Designing a minibinder against mouse interleukin-6

Interleukin-6 is a helical cytokine involved in inflammation, and the target here is the mouse protein. The site spans neighbouring helices and the loops beside them.

Target sequence: FPTSQVRRGDFTEDTTPNRPVYTTSQVGGLITHVLWEIVEMRKELCNGNSDCMNNDDALAENNLKLPEIQRNDGCYQTGYNQEICLLKISSGLLEYHSYLEYMKNNLKDNKKDKARVLQRDTETLIHIFNQEVKDLHKIVLPTPISNALLTDKLESQKEWLRTKTIQFILKSLEEFLKVTLRSTRQT

Starting binder, 63 residues: NMSPDEILAKLQKEVTKLLKSPNKKKYKDKIKKLVKKIKKIEPYLSSAAKLHAKLFLERVKSQ

Predicted starting complex, target first:
Amino acid sequence: FPTSQVRRGDFTEDTTPNRPVYTTSQVGGLITHVLWEIVEMRKELCNGNSDCMNNDDALAENNLKLPEIQRNDGCYQTGYNQEICLLKISSGLLEYHSYLEYMKNNLKDNKKDKARVLQRDTETLIHIFNQEVKDLHKIVLPTPISNALLTDKLESQKEWLRTKTIQFILKSLEEFLKVTLRSTRQT
Amino acid sequence: NMSPDEILAKLQKEVTKLLKSPNKKKYKDKIKKLVKKIKKIEPYLSSAAKLHAKLFLERVKSQ
């Protein structure tokens, strides 16, 4: 992916005159760092329980339709289409941002702090990819119904099941970003 | 009854249509009114919609 470049800034609140510009290598590095943050948060959530770290099909049956990059989304070498791929990446990251907002507001202590950092770094990725989107209005926003359904599901669940659901969401974001990272290398 | 996020999507589509018009200078005041409406609903948007609206308005301002 071509990106415009200057600096990512050690954020000081004033981003307006400062358009962060990242090279392809810097974008890849940021995605790799976010992937590491996801793994660390998943470990923290599981508190060393390896069964918790291994998702199973039971969580998929909770009717969660999480963003996935499909083969026709233009992100793969075969059928590559940058504009379609950027729209899919941007739309998916916005939906994951909503799930991270829930985690930031509802997890406690160190888990809350990790969710906050992860959301902040995901916002940086959203900013980077949205700068390359030609028609911003084509980015799909999370629907109010889907956000309400997730919140109701998580709040109705016992703590151990809620933790597994959050694990599933984080693993799905991890897989989404692995494809995203691969797509940045399709130049 | 439309949610604030749905209202945002509708307003963004209308602003984009006017900005792509061959005579967009004719619609300057209408675009400004639509932008003002987006700013009015901002406190009621979901966090993802707030972020997207901010980025959209920055793009509109640069045009």
């Amino acid at each position: 992916f071509p990106t415009s470049q200057v600096r990512r800034g050690d954020f000081t609140e004033d981003t307006t005159p400062n358009r962060p510009v990242y090279t392809t290598s810097q974008v890849g590095g940021l995605i790799t760092h976010v992937l590491w943050e996801i793994v660390e948060m998943r470990k923290e959530l599981c508190n060393g329980n390896s069964d918790c770290m291994n998702n199973d099909d039971a969580l998929a049956e909770n009717n969660l339709k999480l963003p996935e990059i499909q083969r026709n989304d233009g992100c793969y070498q075969t059928g590559y289409n940058q504009e379609i791929c950027l729209l899919k990446i941007s739309s998916g990251l916005l939906e994951y941002h909503s799930y991270l907002e829930y985690m930031k507001n509802n997890l406690k202590d160190n888990k809350k702090d990790k969710a906050r950092v992860l959301q902040r770094d995901t916002e940086t990725l959203i900013h980077i990819f949205n700068q390359e989107v030609k028609d911003l209005h084509k980015i799909v926003l999370p629907t109010p119904i889907s956000n309400a359904l997730l919140t109701d599901k998580l709040e109705s669940q016992k703590e151990w099941l809620r933790t597994k659901t959050i694990q599933f969401i984080l693993k799905s974001l991890e897989e989404f970003l692995k494809v995203t990272l691969r797509s940045t290398r399709q130049t | 009854n439309m949610s604030p996020d749905e209202i945002l999507a509708k307003l963004q589509k209308e602003v984009t249509k006017l900005l792509k018009s061959p005579n967009k200078k004719k619609y300057k005041d209408k675009i400004k009114k639509l932008v003002k409406k987006i700013k009015k609903i901002e406190p009621y948007l979901s966090s993802a919609a707030k972020l997207h609206a901010k980025l959209f308005l920055e793009r509109v301002k640069s045009q």

All structures and all effects of edits come from computational prediction, not measurement.

At the start, binder helix 3 supplies most of the interface. Its S47, A48, L51 and L55 lie against the target helices, H52 sits among target L94, L136, I139 and L141, and binder R59 hydrogen-bonds to the target backbone at N130, V133 and K134. On binder helix 1, T16 touches target H137 and K20 forms a salt bridge with target D135. Each round edits the incumbent, the best binder so far.

In round 1, T16→S with K61→A raises predicted affinity over the starting design. On helix 1, S16 keeps the contact with target H137 and adds a hydrogen bond to it, while position 61 on helix 3 has no stable partner either way. The binder shifts, bringing its F56 against target L136. The hydrogen bond may help, though neither edit is isolated. Both carry forward.

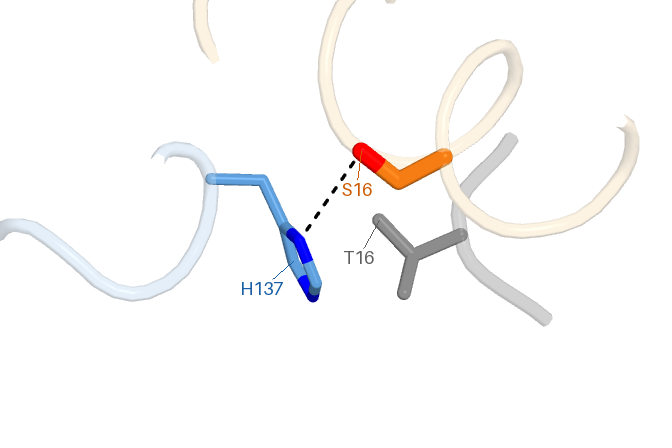
T16→S beside target H137, with the old side chain gray, the new one orange and target residues blue. The close-ups each come from a single predicted structure, whose polar contacts are dashed; the text counts only contacts that most of the models share.

In round 2, modelled affinity after L8→V and F56→A stands far below the incumbent's. Position 8 on helix 1 loses target L141, position 56 on helix 3 now only grazes target L136, and binder S16 leaves target H137. Shortening both side chains probably removes useful hydrophobic packing.

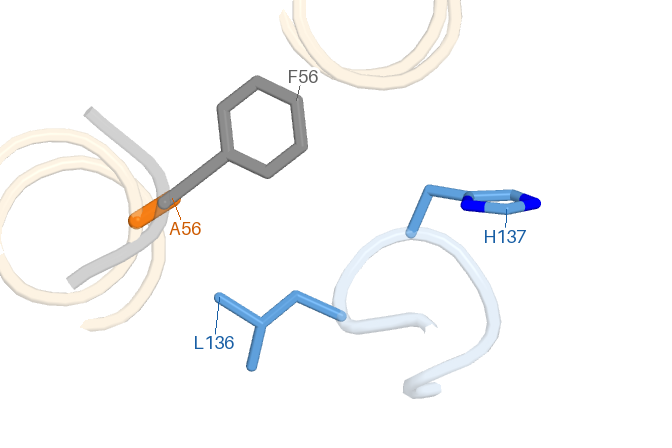
F56→A with target L136 and H137.

Round 3 puts S16→T and R59→I on the binder: predicted binding falls sharply against the incumbent. T16 lacks the hydrogen bond to target H137. I59 still touches target L136, but its side chain cannot donate arginine's hydrogen bonds to the backbone. Either loss may contribute.

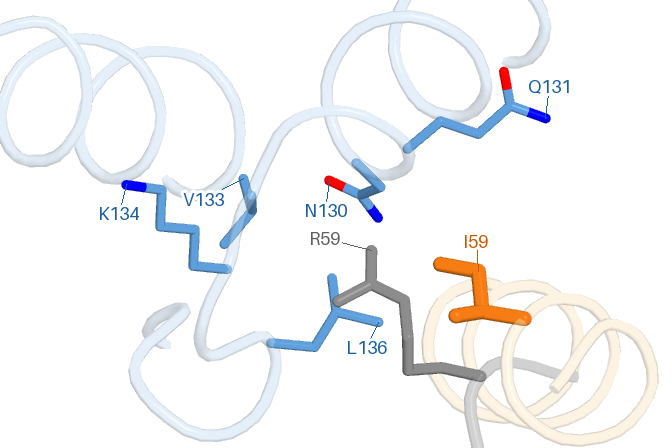
R59→I with target N130, Q131, V133, K134 and L136.

In round 4, S3→V with R59→F is predicted to reduce affinity greatly. Position 3, in the binder's opening loop, loses target P144, and F59 keeps target L136 but none of the backbone bonds. The shifted binder reaches target D10 and F11, apparently without making up the loss.

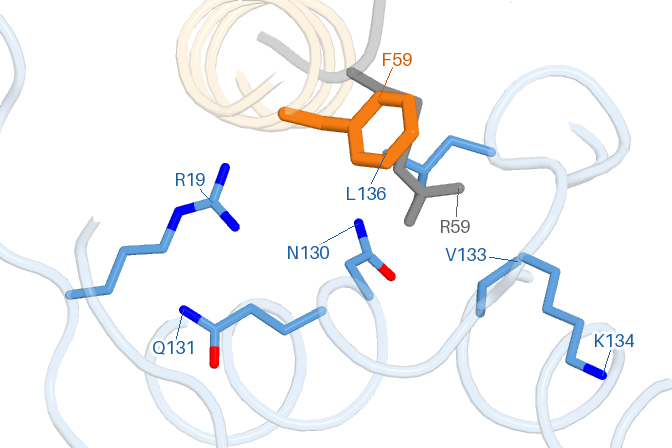
R59→F with target R19, N130, V133, K134 and L136.

Round 5's variant, R59→F with A61→D, is expected to lose much of the incumbent's affinity. Binder D61 and S62 gain backbone hydrogen bonds with target R8, while F59 again forfeits the arginine's bonds. This recurring loss suggests that the target's backbone carbonyls need a donor here.

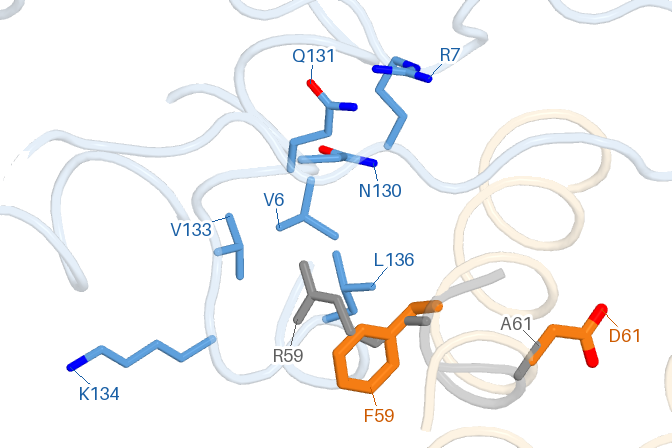
R59→F and A61→D with target V6, R7, N130, V133, K134 and L136.

In round 6, K28→Y with A61→W lowers predicted affinity from the incumbent's baseline. Neither position 28, on helix 2, nor position 61 holds a stable contact before or after. Hydrogen bonds to target S98 and N147 appear elsewhere, but packing against target H137, L141 and P144 is lost, so the cost may be indirect.

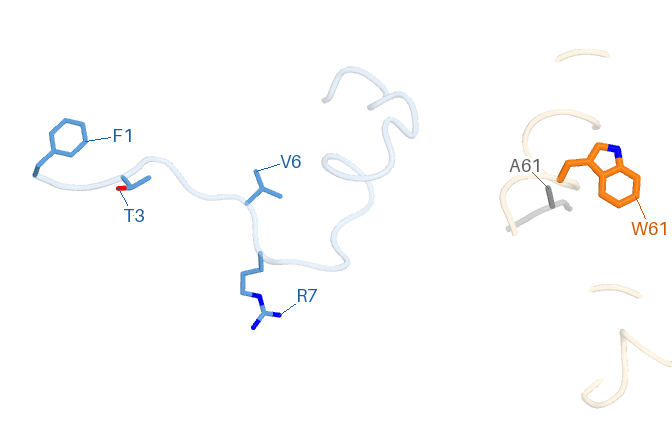
A61→W with target F1, T3, V6 and R7.

In round 7, computed affinity after K28→R and A48→F stands below the incumbent's. R28 newly reaches target D10 and F11. Where alanine touched target L94 and P142, F48 spreads over target E95, S98, Y99, P142 and N147. The binder moves and its S3, L8 and S47 lose contacts, perhaps because the ring is too bulky.

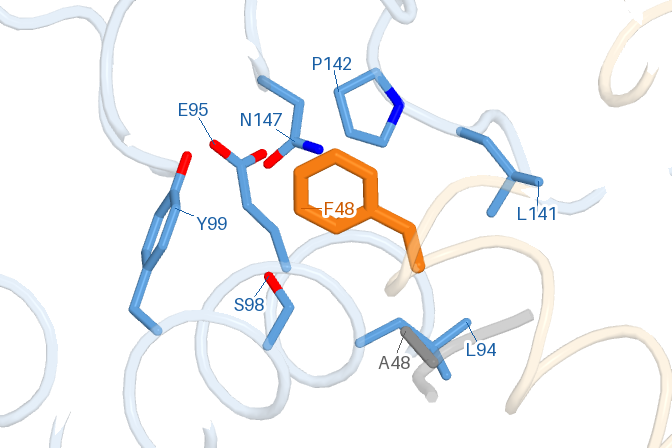
A48→F with target L94, E95, S98, Y99, P142 and N147.

Round 8 makes A48→Q and F56→L: modelled binding is far down on the incumbent. Q48 trades target L94 for hydrogen bonds to target H97 and E101, and L56 still meets target L136. The pose changes, however, and binder S3, L8 and S16 lose interactions. The new polar bonds apparently do not compensate.

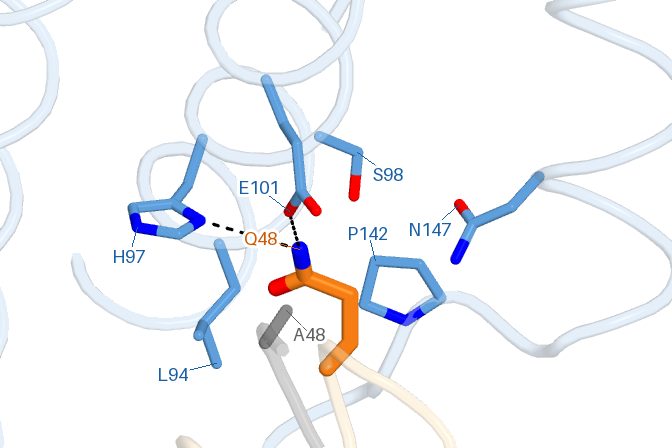
A48→Q with target L94, H97, S98, E101 and P142.

In round 9, D5→Y with A49→V is predicted to enhance affinity. On helix 1, an aspartate that only brushed target L141 and P142 becomes a tyrosine resting on target P144. On helix 3, V49 reaches target L141, where alanine had no stable contact. Both plausibly suit this nonpolar stretch of loop, and both carry forward. In the new pose, binder A48 faces target H97 and E123.

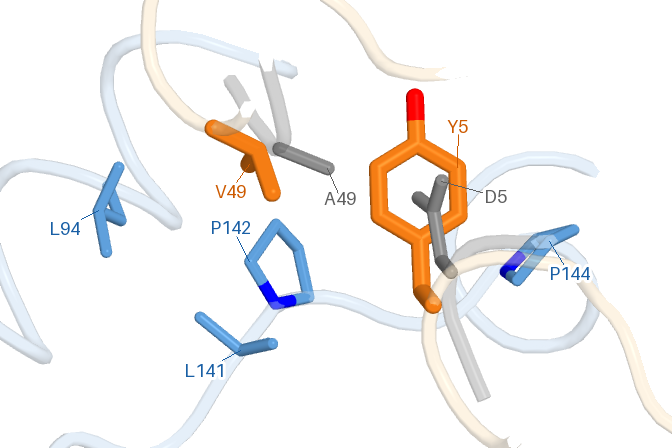
D5→Y and A49→V with target L94, L141, P142 and P144.

Round 10's variant, A48→S with H52→F, is expected to keep about the incumbent's affinity. S48 hydrogen-bonds to target H97 and the S98 backbone. F52 retains histidine's contacts with target L136 and I139 and adds L94 and L141. Packing lost by binder S3, L8 and Q12 may offset these gains, and neither edit is kept.

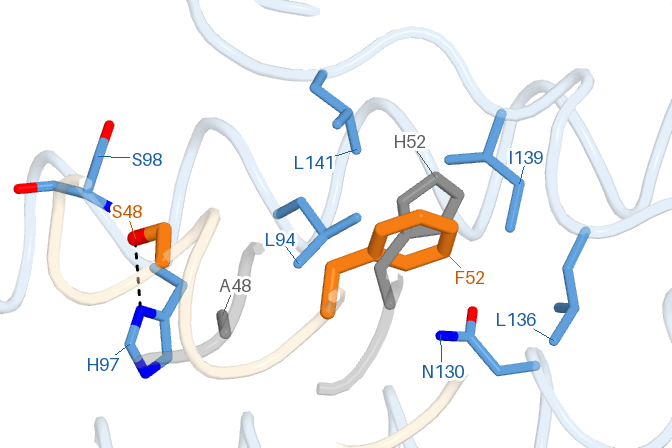
H52→F and A48→S with target L94, H97, S98, L136, I139 and L141.

In round 11, K28→R with K32→R lowers predicted affinity from the incumbent's baseline. Neither helix 2 position engages the target steadily, as lysine or arginine. Binder S3 and S47 lose interactions while R59 gains one, and the contacts do not clearly explain the decline.

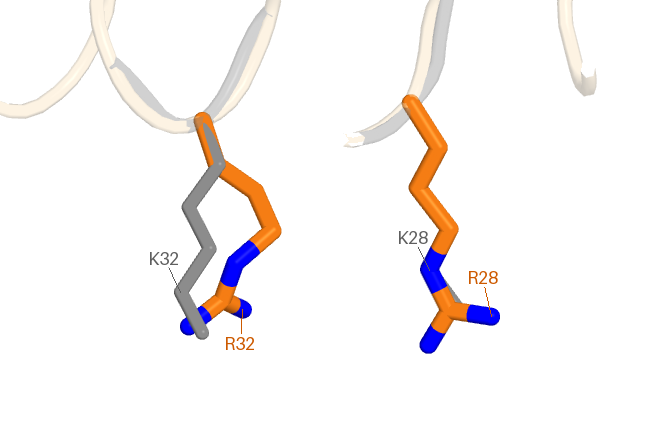
K28→R and K32→R, with the old binder laid onto the new pose and no target residue near enough to draw.

In round 12, modelled affinity after Y5→D and Q12→A stands roughly level with the incumbent's. Aspartate still touches target P144, while shortening position 12 on helix 1 nearly removes its contact with target H137. The shifted binder also picks up target F11. Tyrosine therefore seems dispensable in this pose, but the incumbent stays.

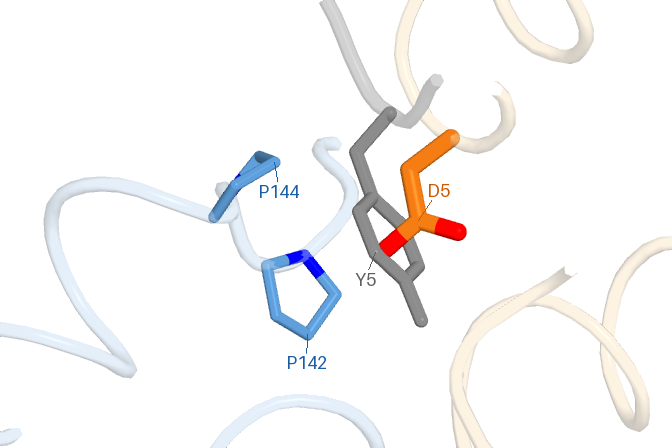
Y5→D with target P142 and P144.

Round 13 puts K28→R and A48→S on the binder: predicted binding is slightly up on the incumbent. Unlike the lysine, R28 lies against target D10 and F11 and hydrogen-bonds to the D10 backbone. S48 adds hydrogen bonds to target H97 and the S98 backbone with little extra bulk. Binder L19 and K24 also reach target F11, while binder S3, L8 and Q12 lose packing. Each edit appeared earlier without a gain, so the effect probably depends on context. Both carry forward.

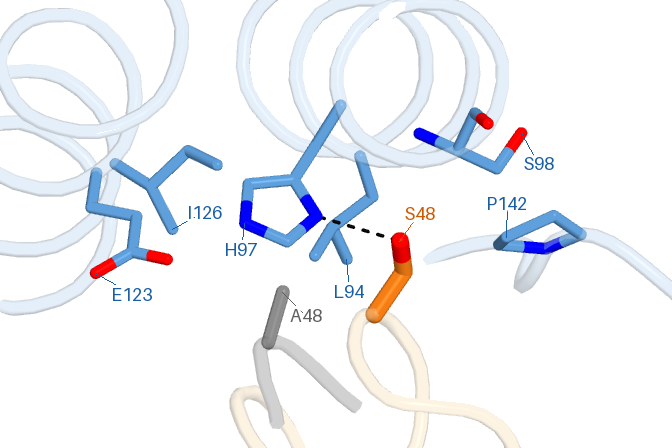
A48→S with target L94, H97, S98, E123, I126 and P142.

In round 14, S16→H with R28→L is predicted to roughly preserve affinity. H16 touches target D135 and H137 without serine's hydrogen bond, and L28 keeps target F11 but releases D10. Binder K20 also loses its salt bridge. Packing and new contacts elsewhere may compensate, and the incumbent stays.

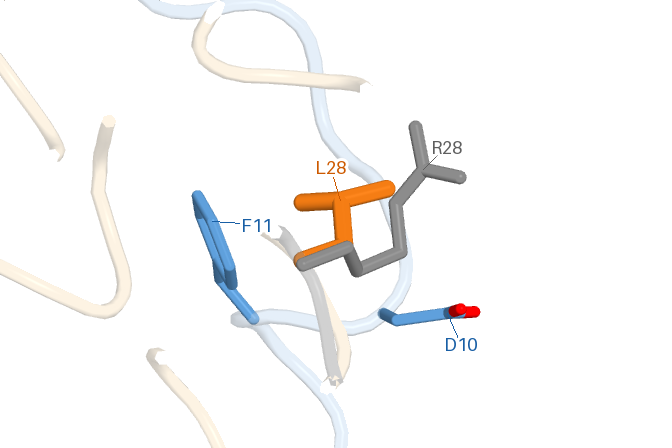
R28→L with target D10 and F11.

Round 15's variant, I31→W with R59→H, is expected to lose a great deal of affinity. On helix 2, W31 gives up isoleucine's contact with target F11, which binder L19 and K24 also leave. H59 touches target L136 but makes none of the backbone bonds, probably because it lacks arginine's reach. Either edit could contribute.

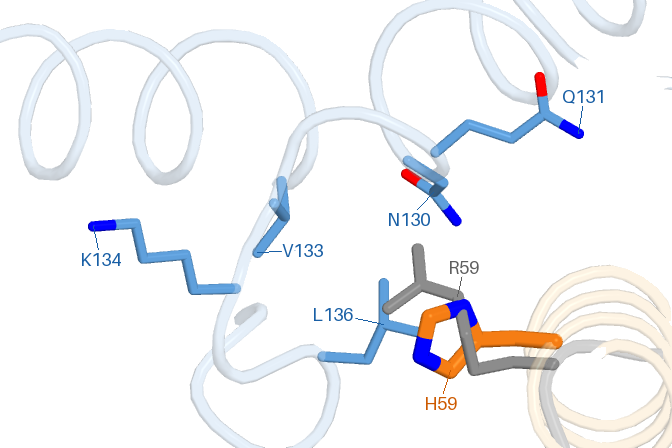
R59→H with target N130, Q131, V133, K134 and L136.

The best design overall comes from round 13, with predicted binding far better than at the start. It carries D5→Y, T16→S, K28→R, A48→S, A49→V and K61→A.

Final sequence: NMSPYEILAKLQKEVSKLLKSPNKKKYRDKIKKLVKKIKKIEPYLSSSVKLHAKLFLERVASQ

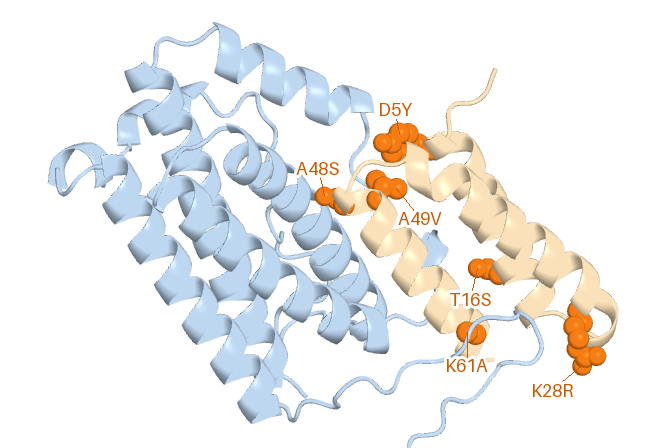
The final complex, with the target pale blue, the binder pale orange and side chains that differ from the start as orange spheres.

The predictions favor an interface carried by binder helix 3, with arginine at 59 bonding to the target backbone at N130, V133 and K134. Every variant replacing it fares far worse, though each includes a second edit. Nearby, they favor a small residue at binder position 48, such as serine facing target H97 and S98. Binder L51 and L55 cover the adjacent target helix, while binder V49, H52 and F56 pack against the nonpolar loop residues from target L136 to P142. Phenylalanine appears tolerated at 52.

Binder helices 1 and 2 seem more permissive, accepting tyrosine or aspartate at 5, serine or histidine at 16 beside target H137, and arginine or leucine at 28 against target F11. With the same caution about paired edits, the predictions disfavor large side chains at binder position 48, trimming L8 or F56, and tryptophan in place of I31.